# Side-chain swaps in a nanobody against a NIPSNAP domain-containing protein

Target, a NIPSNAP domain-containing protein: MIYDMRIYDLQPGSVPQYMKAVEEVAIKIRDDYGVKLAGWYYTDIGPLNRIVHIWAYEDYTHFEKAREQVRSDPRWNNEYMPRVRGLAVKQQDMIMKGADFFPGPQ

Starting nanobody: EVQLVESGGGVVQPGGSLRLSCAASGFTISDYWMSWVRQAPGKGPEWVSWISYKGGSTFYADSVKGRFTISRDNSKNTLYLQMNSLRPEDTALYYCARDDDDESLLPPDYSSQGTLVTVSS

Modelled complex:
């Protein structure tokens, strides 16, 4: 199990719009390709308009394949991305492993 | 140094055609997802077409589907956008962009000048 952690700094006031699009569209599409939501957080105190979101993949083979499948999905391209493109000011990605004492998302 | 240079824009009448070119240097175009992005005056950017790396799978926004065709020539390291049946609402500054992520929310990289398409009678 590997985790893709993403840290997005959004345009001021855009968190509700992004969160709604993720809930309505993105989670289902990623799930259809075996990509599971492992965490989704936004700042309450501190640097505002920051999202930390984490997606679980089986391994690097699944990671490569599933990202291509998601990127090629008509729902992703026609329903999701038009709602969210341009909302971020800064993005950071990292691939992570879970500690042995933490069994991952249930 | 990664560079993208757009060309082929101009003034055309409604119903006309144009072919845009995007010459890439500093990277191999077939190794990346590539897209065409347009920005009309006073509006935000709109991703109108994109093409997958290697496989040549193509995608279009509903606003241009059936009228625009994205392609690339790997021997020339160049991306193309064939635009047919042009409408006044297609008037915009057109950019190409390299994309190596499934969910980039960032605005387009405006480091290039783009190429202007004006559709007017």
């Amino acid at each position: 199990m590997i985790y893709d952690m993403r840290i997005y700094d959004l345009q001021p006031g855009s968190v509700p719009q992004y969160m709604k699009a993720v809930e309505e569209v993105a989670i289902k599409i990623r799930d259809d390709y075996g990509v599971k939501l492992a965490g989704w957080y936004y700042t309450d105190i501190g640097p505002l308009n920051r999202i930390v979101h984490i997606w679980a993949y089986e391994d690097y083979t699944h990671f490569e394949k599933a990202r291509e499948q998601v990127r090629s999905d008509p729902r992703w391209n026609n329903e999701y991305m038009p709602r969210v493109r341009g909302l971020a000011v800064k993005q950071q990605d990292m691939i992570m492993k879970g500690a042995d004492f933490f069994p991952g998302p249930q | 140094e990664v560079q993208l240079v757009e060309s082929g824009g101009g003034v055309v009448q409604p119903g006309g055609s144009l072919r845009l070119s995007c010459a890439a240097s500093g990277f191999t175009i077939s190794d990346y997802w590539m897209s065409w992005v347009r920005q009309a005056p006073g509006k935000g950017p709109e991703w109108v077409s994109w093409i997958s790396y290697k496989g040549g799978s193509t995608f279009y926004a509903d606003s241009v589907k059936g009228r625009f065709t994205i392609s690339r020539d790997n021997s020339k390291n160049t991306l193309y956008l064939q635009m047919n049946s042009l409408r006044p609402e297609d008037t915009a500054l057109y950019y190409c962009a390299r994309d190596d992520d499934d969910e980039s929310l960032l605005p387009p990289d405006y480091s290039s000048q783009g190429t202007l398409v004006t559709v007017s009678s």

The target site combined a helical surface, bearing Arg30, Arg67, Glu68, Arg71 and Asn77, with strand residues such as Arg6, Tyr8 and Gln91 and a loop running from Arg85 to Ala88. Numbering is sequential along each chain and follows no antibody scheme.

Binding was never measured; all structures and outcomes here are computed predictions. Each design was made from the best one so far, called the template, which at first was the starting nanobody.

## Design 1: F59Q/L106Y

The binder's Phe59 rested against target Ser72 and Asn77, while its Leu106 lay along target Ala88 to Gln91. Introducing F59Q/L106Y was predicted to lower binding. Gln59 hydrogen-bonded to the Ser72 backbone but left Asn77, as did the binder's Trp50, and Tyr106 gave up Ala88. Poorer packing at either position could have been responsible.

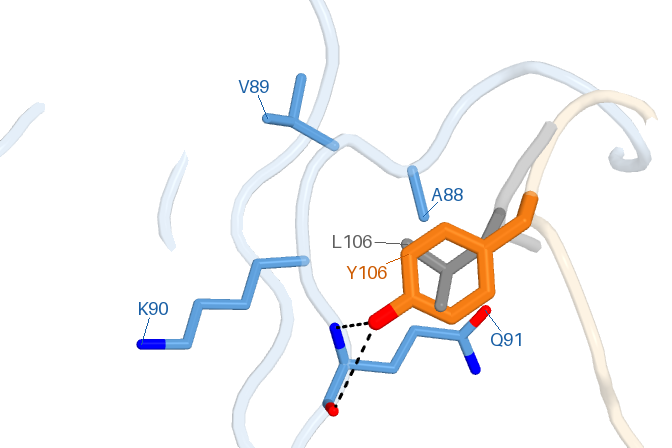
L106Y beside target Ala88 to Gln91, with the old side chain gray, the new one orange and target residues blue. Only one of the repeated predictions is pictured each time, with dashes for its possible hydrogen bonds; the text follows the consensus of the predictions, so the two can differ.

## Design 2: D99N

Asp99 of the binder formed a salt bridge with target Arg71. Grafting D99N onto the template greatly loosened its predicted grip, and no reliable bound arrangement emerged. Asparagine has nearly the shape of aspartate but is neutral, so the charge was probably what mattered.

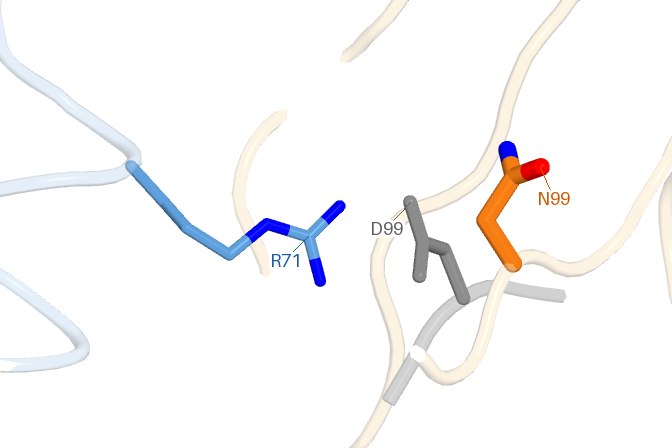
D99N with target Arg71.

## Design 3: D101K/P107G

The binder's Asp101 paired with target Arg6 and Arg67 but sat near the like charge of target Asp93. Its Pro107 only grazed target Gly86 and Ala88. D101K/P107G was a predicted loss for binding. Lys101 formed a salt bridge with Asp93 in place of those to the arginines. That may have been a poor exchange, although glycine could also have made the loop too flexible.

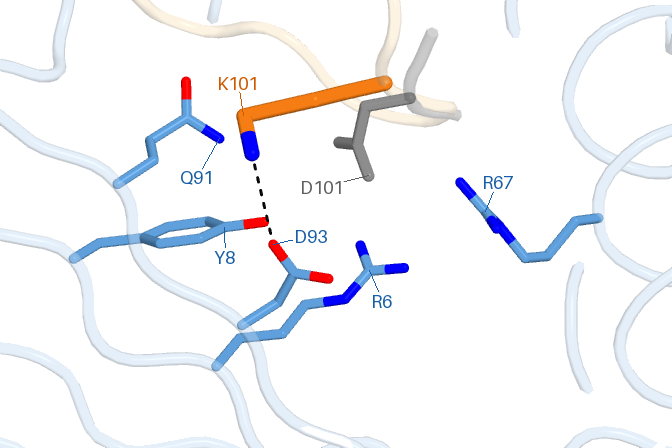
D101K among target Arg6, Tyr8, Arg67, Gln91 and Asp93.

## Design 4: P107D

Here the binder's Pro107, at the fringe of target Gly86 and Ala88, was swapped alone. With P107D included, the binder was expected to underperform the template. Asp107 made equally little contact, but binder Asp101 and Asp102 both lost their salt bridges to target Arg67. Proline restricts the backbone and may have served mainly to shape the loop.

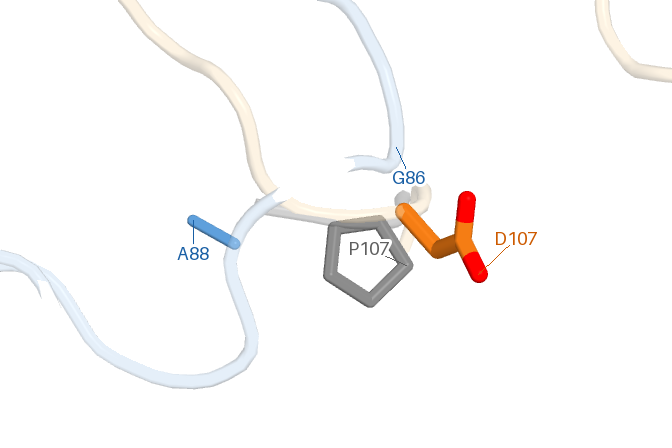
P107D near target Gly86 and Ala88.

## Design 5: D102N/L105V

The binder's Asp102 bridged target Arg6, Arg30 and Arg67. Its Leu105 nestled among target Tyr8, Tyr18, Val84 and Ala88, with backbone hydrogen bonds to the target loop. In comparison to the template, the binder carrying D102N/L105V showed a large loss of predicted affinity and could not be placed on the target with confidence. Removing a charge and shortening a hydrophobic side chain were both plausible causes, and this design could not separate them.

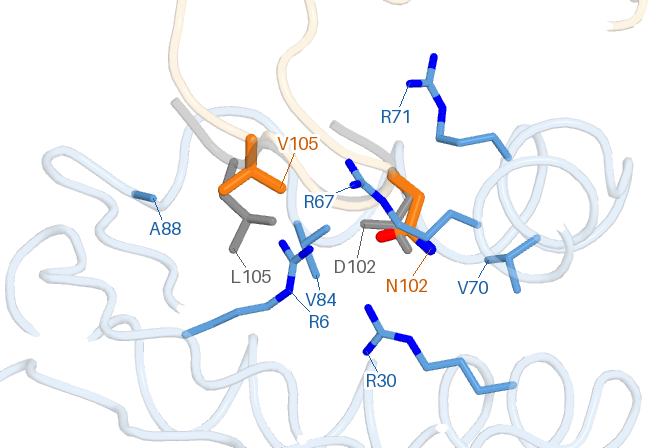
D102N/L105V with target Arg6, Arg30, Arg67, Val84 and Ala88.

## Design 6: D100E

Asp100 of the binder only brushed target Arg67. Modelled binding after D100E was about the same, and the template was retained. Glu100 made no lasting target contact, which probably explained why a longer acid was tolerated.

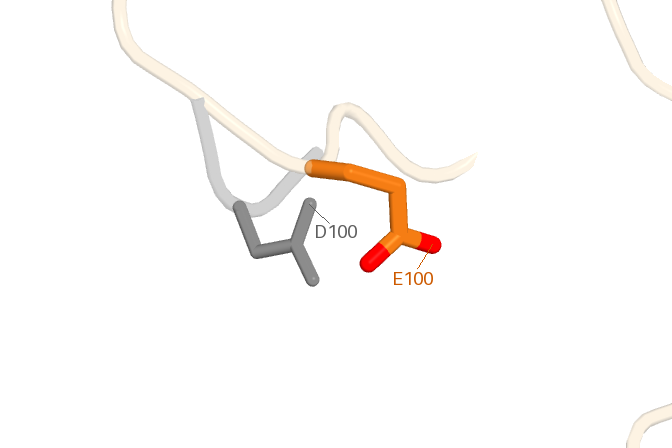
D100E, with no target residue close enough to be drawn.

## Design 7: F59M/L106Y

These swaps again replaced binder Phe59, beside target Ser72 and Asn77, and binder Leu106, along target Ala88 to Gln91. Introducing F59M/L106Y was predicted to lower binding sharply. Met59 kept both neighbours, but Tyr106 touched only Gln91, and the binder's salt bridges to target Arg67 disappeared. Tyrosine may have fitted the strand poorly, although it was never tested alone.

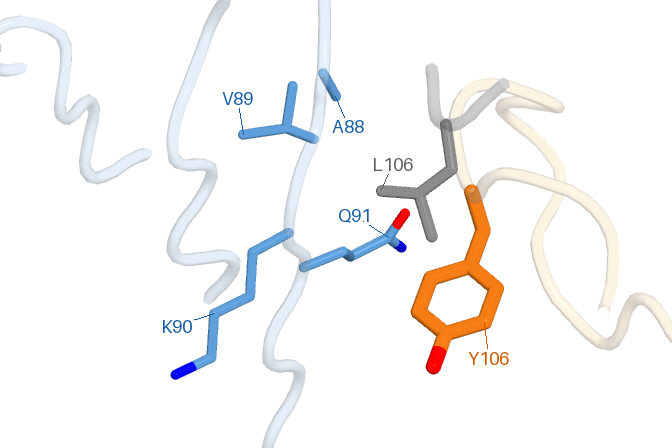
L106Y alongside target Ala88, Val89, Lys90 and Gln91.

## Design 8: D102W

The binder's Asp102 lay among the positive charges of target Arg6, Arg30 and Arg67. Grafting D102W onto the template loosened its modelled grip. Trp102 kept the backbone hydrogen bond to target Trp76 and leaned against target Arg67, Val70, Arg71 and Trp76. There was room for a large ring, but its packing apparently did not repay the lost salt bridges.

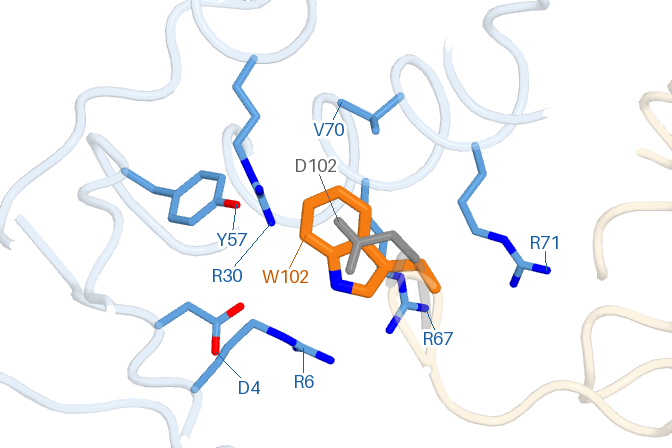
D102W among target residues including Arg6, Arg30, Arg67, Val70 and Arg71.

## Design 9: E103L

Glu103 of the binder formed a salt bridge with target Arg30, hydrogen-bonded to target Tyr18 and Tyr80, and lay against target Trp76. E103L was a large loss for predicted binding, leaving no dependable model of the complex. Leucine could offer hydrophobic surface to the rings, but it had nothing for the arginine's charge or the tyrosine hydroxyls, which was the likely difficulty.

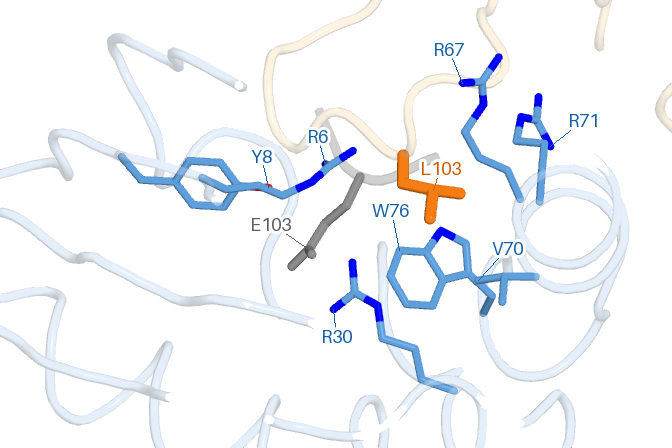
E103L with target residues including Arg6, Tyr8, Arg30 and Trp76.

## Design 10: W50D

The binder's Trp50 both touched and hydrogen-bonded to target Asn77. As long as W50D was included, the binder was expected to trail the template. Asp50 gained salt bridges to target Arg71 and Arg85 but gave up Asn77. Even on this arginine-rich surface, extra charge pairs seemed to be worth less than a well-fitted aromatic ring.

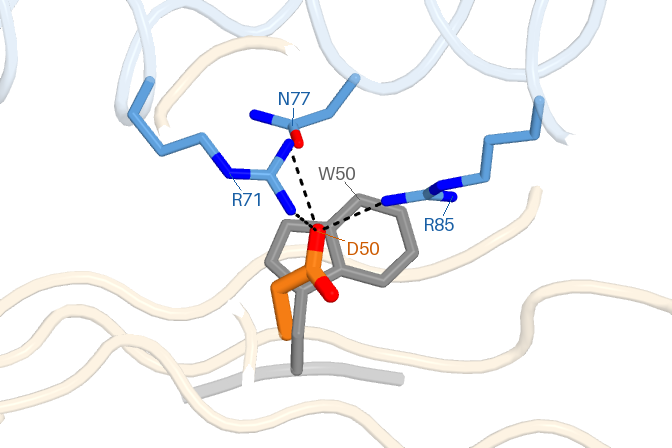
W50D with target Arg71, Asn77 and Arg85.

## Design 11: W33G/E103G

Binder Trp33 covered target Arg71 and Ser72, while binder Glu103 engaged target Arg30, Tyr18 and Tyr80. Compared with the template, the binder carrying W33G/E103G showed a steep fall in computed affinity, and its position on the target was uncertain. Given the result of E103L, losing the glutamate may have been enough, so the share due to Trp33 remained unknown.

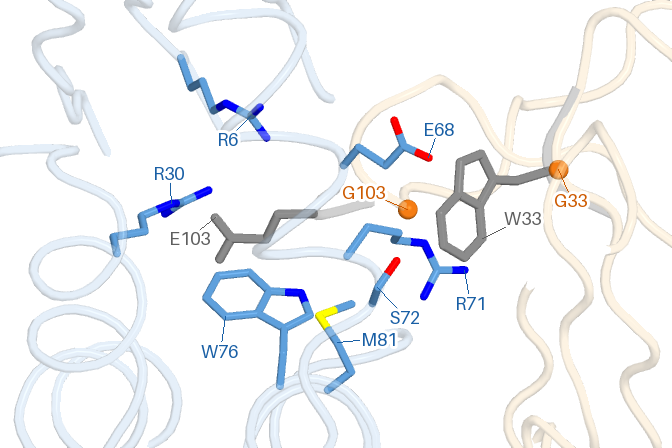
W33G/E103G laid onto the earlier design's pose, with target residues including Arg30, Arg71, Ser72 and Trp76.

## Design 12: D101W

The binder's Asp101, partner of target Arg6 and Arg67, was now swapped alone. Predicted binding after D101W was weaker. Trp101 settled against target Gln91, Gln92 and Asp93, while binder Asp102 lost its salt bridge to target Arg30. Both lysine and tryptophan removed the like-charge pairing with Asp93, yet neither design improved, suggesting that an acid suited this position on balance.

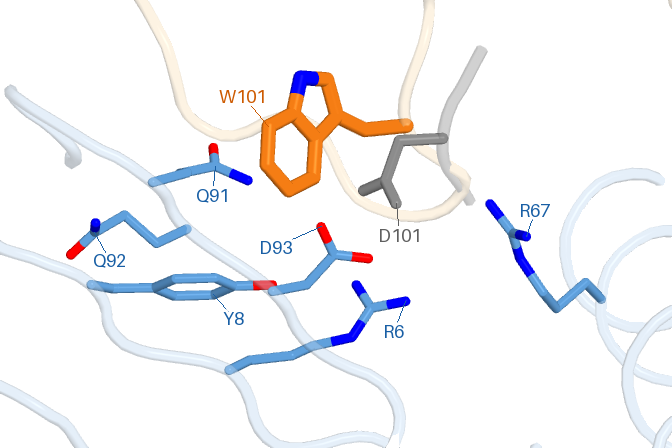
D101W near target Arg6, Arg67 and Gln91 to Asp93.

## Design 13: I29F/D31S

Neither Ile29 nor Asp31 of the binder touched the target consistently. Introducing I29F/D31S was predicted to raise binding, and this design became the template. Phe29 and Ser31 also made no steady contact, although binder Asp99 gained a backbone hydrogen bond to target Arg71. The contacts did not clearly explain the gain. An indirect effect on loop shape was possible, and neither swap could be credited alone.

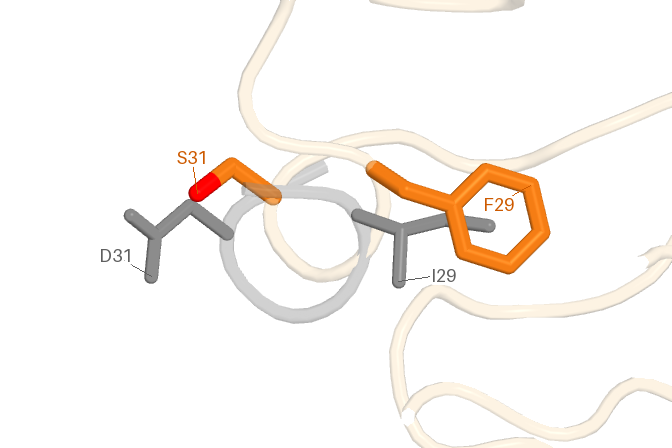
I29F/D31S, with no target residue near enough to appear.

## Design 14: Y53R

The binder's Tyr53 scarcely reached target Glu68. Grafting Y53R onto the template improved its predicted grip, and the swap was carried forward with I29F/D31S. Arg53 formed a salt bridge with Glu68. Its length and positive charge probably turned a marginal contact into a useful one at an acidic spot in a largely basic site.

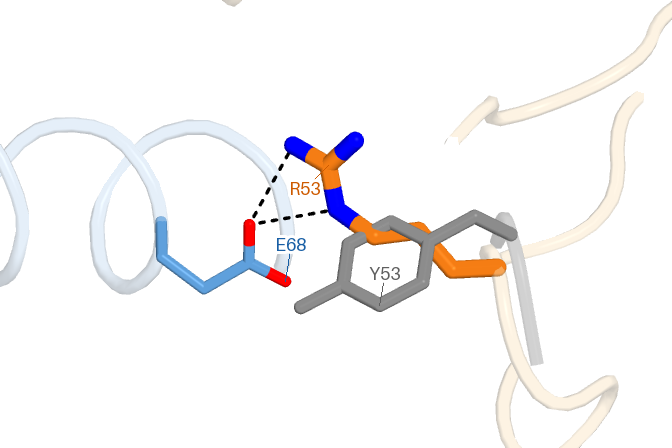
Y53R with target Glu68.

## Design 15: F59R

In this template, binder Phe59 rested on target Asn77 and Asn78. F59R was a loss for modelled binding. Arg59 instead met target Ser72 and hydrogen-bonded to its backbone, while binder Trp47 parted from target Arg85 and Gly86. These shifts suggested that the phenyl ring had helped to seat this face of the nanobody.

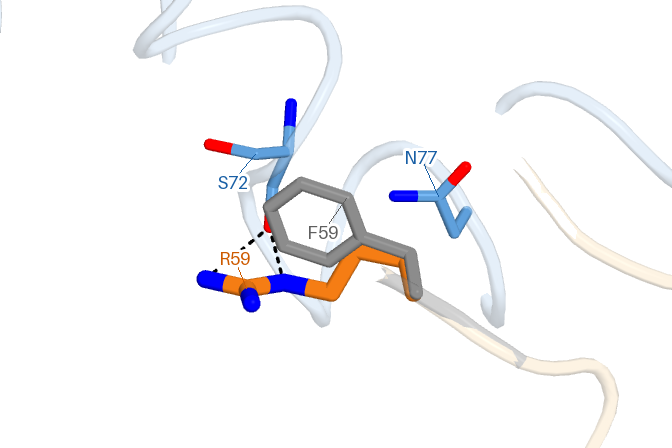
F59R near target Ser72 and Asn77, with the old binder laid onto the new pose.

## Design 16: D99W

By now the binder's Asp99 paired with both Arg71 and Arg85 of the target. With D99W included, the binder was expected to fall far below the template. No trustworthy bound structure was obtained. Bulk may have contributed, but the similar result with the small asparagine pointed to lost charge as the common cause.

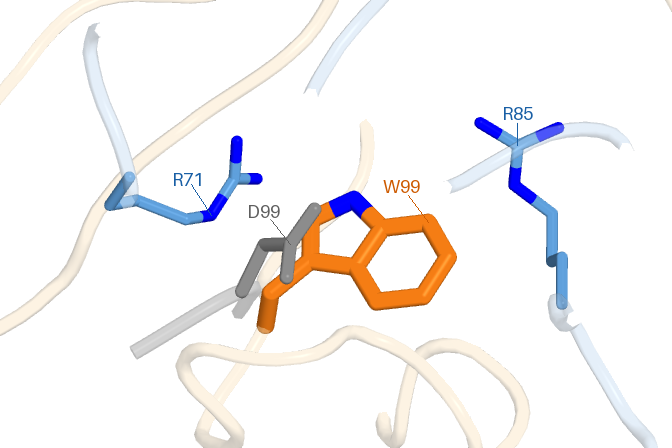
D99W with target Arg71 and Arg85.

## Design 17: S104G

Ser104 of the binder made only glancing contact with target Met81, Arg85 and Gln91. In comparison to the template, the binder carrying S104G showed a gain in predicted affinity and replaced it. Gly104 itself still touched little. Binder Trp33 gained contact with target Asn77, and binder Asp100 a backbone hydrogen bond to target Arg71, while binder Asp101 parted from target Arg6 and Asp93. Glycine's backbone freedom may have let the loop settle more favorably.

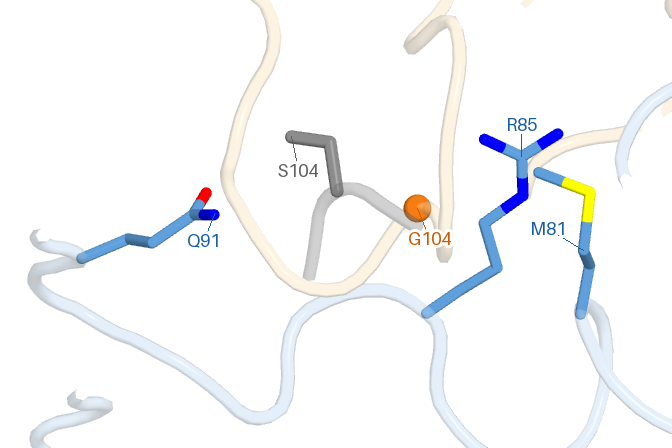
S104G near target Met81, Arg85 and Gln91.

## Design 18: W33Y/R53K

The binder's Trp33 lay across target Arg71, Ser72 and Asn77, and its Arg53 paired with target Glu68. Computed binding after W33Y/R53K was far weaker. Those contacts vanished: Tyr33 merely skimmed target Arg67, and Lys53 sat near that residue's like charge. Both swaps preserved chemical class, so exact shape or reach probably mattered at one or both positions.

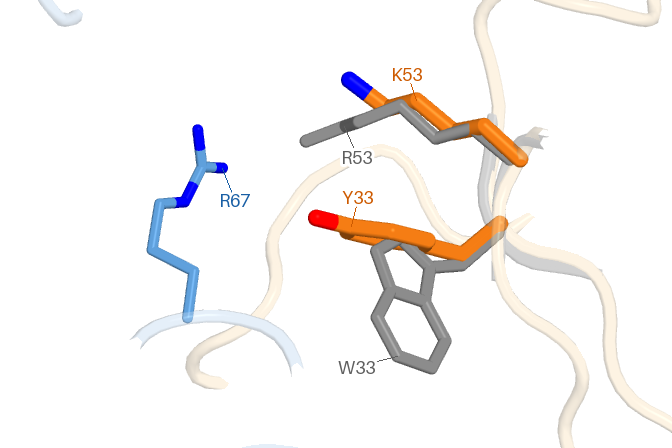
W33Y/R53K near target Arg67, with the old binder laid onto the new pose.

## Design 19: F59L

Binder Phe59 still lay against target Asn77 and Asn78. Introducing F59L was predicted to lower binding greatly. Leu59 touched target Ser72 and Asn77, binder Trp33 shifted toward target Arg67 and Glu68, and binder Trp47 lost target Arg85. Hydrophobicity alone apparently could not replace the flat ring, consistent with the other designs that removed it.

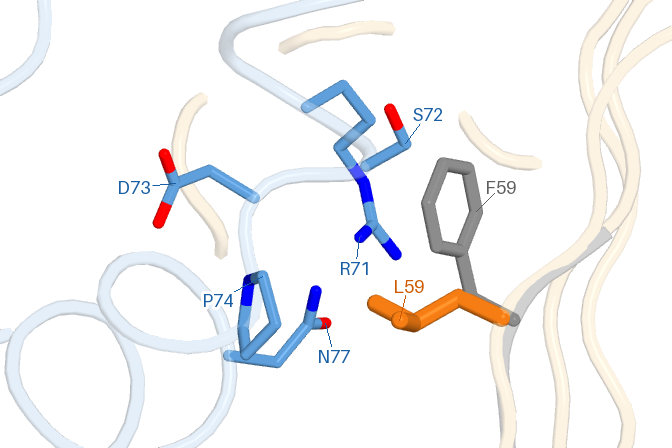
F59L near target Arg71 to Pro74 and Asn77, with the old binder laid onto the new pose.

## What the target wants from a binder

The best design was Design 17, which carried I29F/D31S/Y53R/S104G. It was predicted to bind far better than the starting nanobody, with a confidently modelled interface.

Final nanobody: EVQLVESGGGVVQPGGSLRLSCAASGFTFSSYWMSWVRQAPGKGPEWVSWISRKGGSTFYADSVKGRFTISRDNSKNTLYLQMNSLRPEDTALYYCARDDDDEGLLPPDYSSQGTLVTVSS

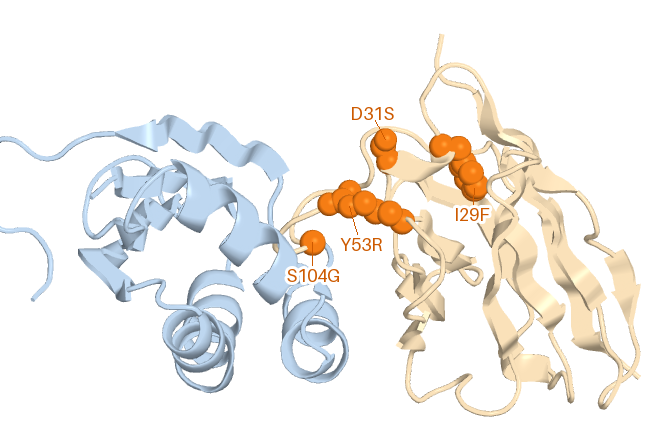
The whole final complex, with the target pale blue, the binder pale orange and side chains that differ from the start as orange spheres.

The predictions favored an acidic binder loop facing the target's arginines. The clearest requirements were Asp99, paired with target Arg71 and Arg85, and Glu103, held by target Arg6, Arg30 and nearby tyrosines. Aspartates at binder positions 101 and 102 supported them, while Arg53 supplied the opposite charge for target Glu68.

Around these charges, the models favored aromatic binder residues Trp33, Trp50 and Phe59 near target Asn77, and binder Leu105 and Leu106 against the target's loop and strands, although positions 33, 105 and 106 were changed only in paired swaps. They also preferred the binder's Gly104, Pro107 and the Phe29/Ser31 pair, possibly for their effects on loop shape.

The predictions argued against neutralizing the salt-bridging acids, trading aromatic packing for new polar contacts, or assuming that a chemically similar side chain would fit equally well.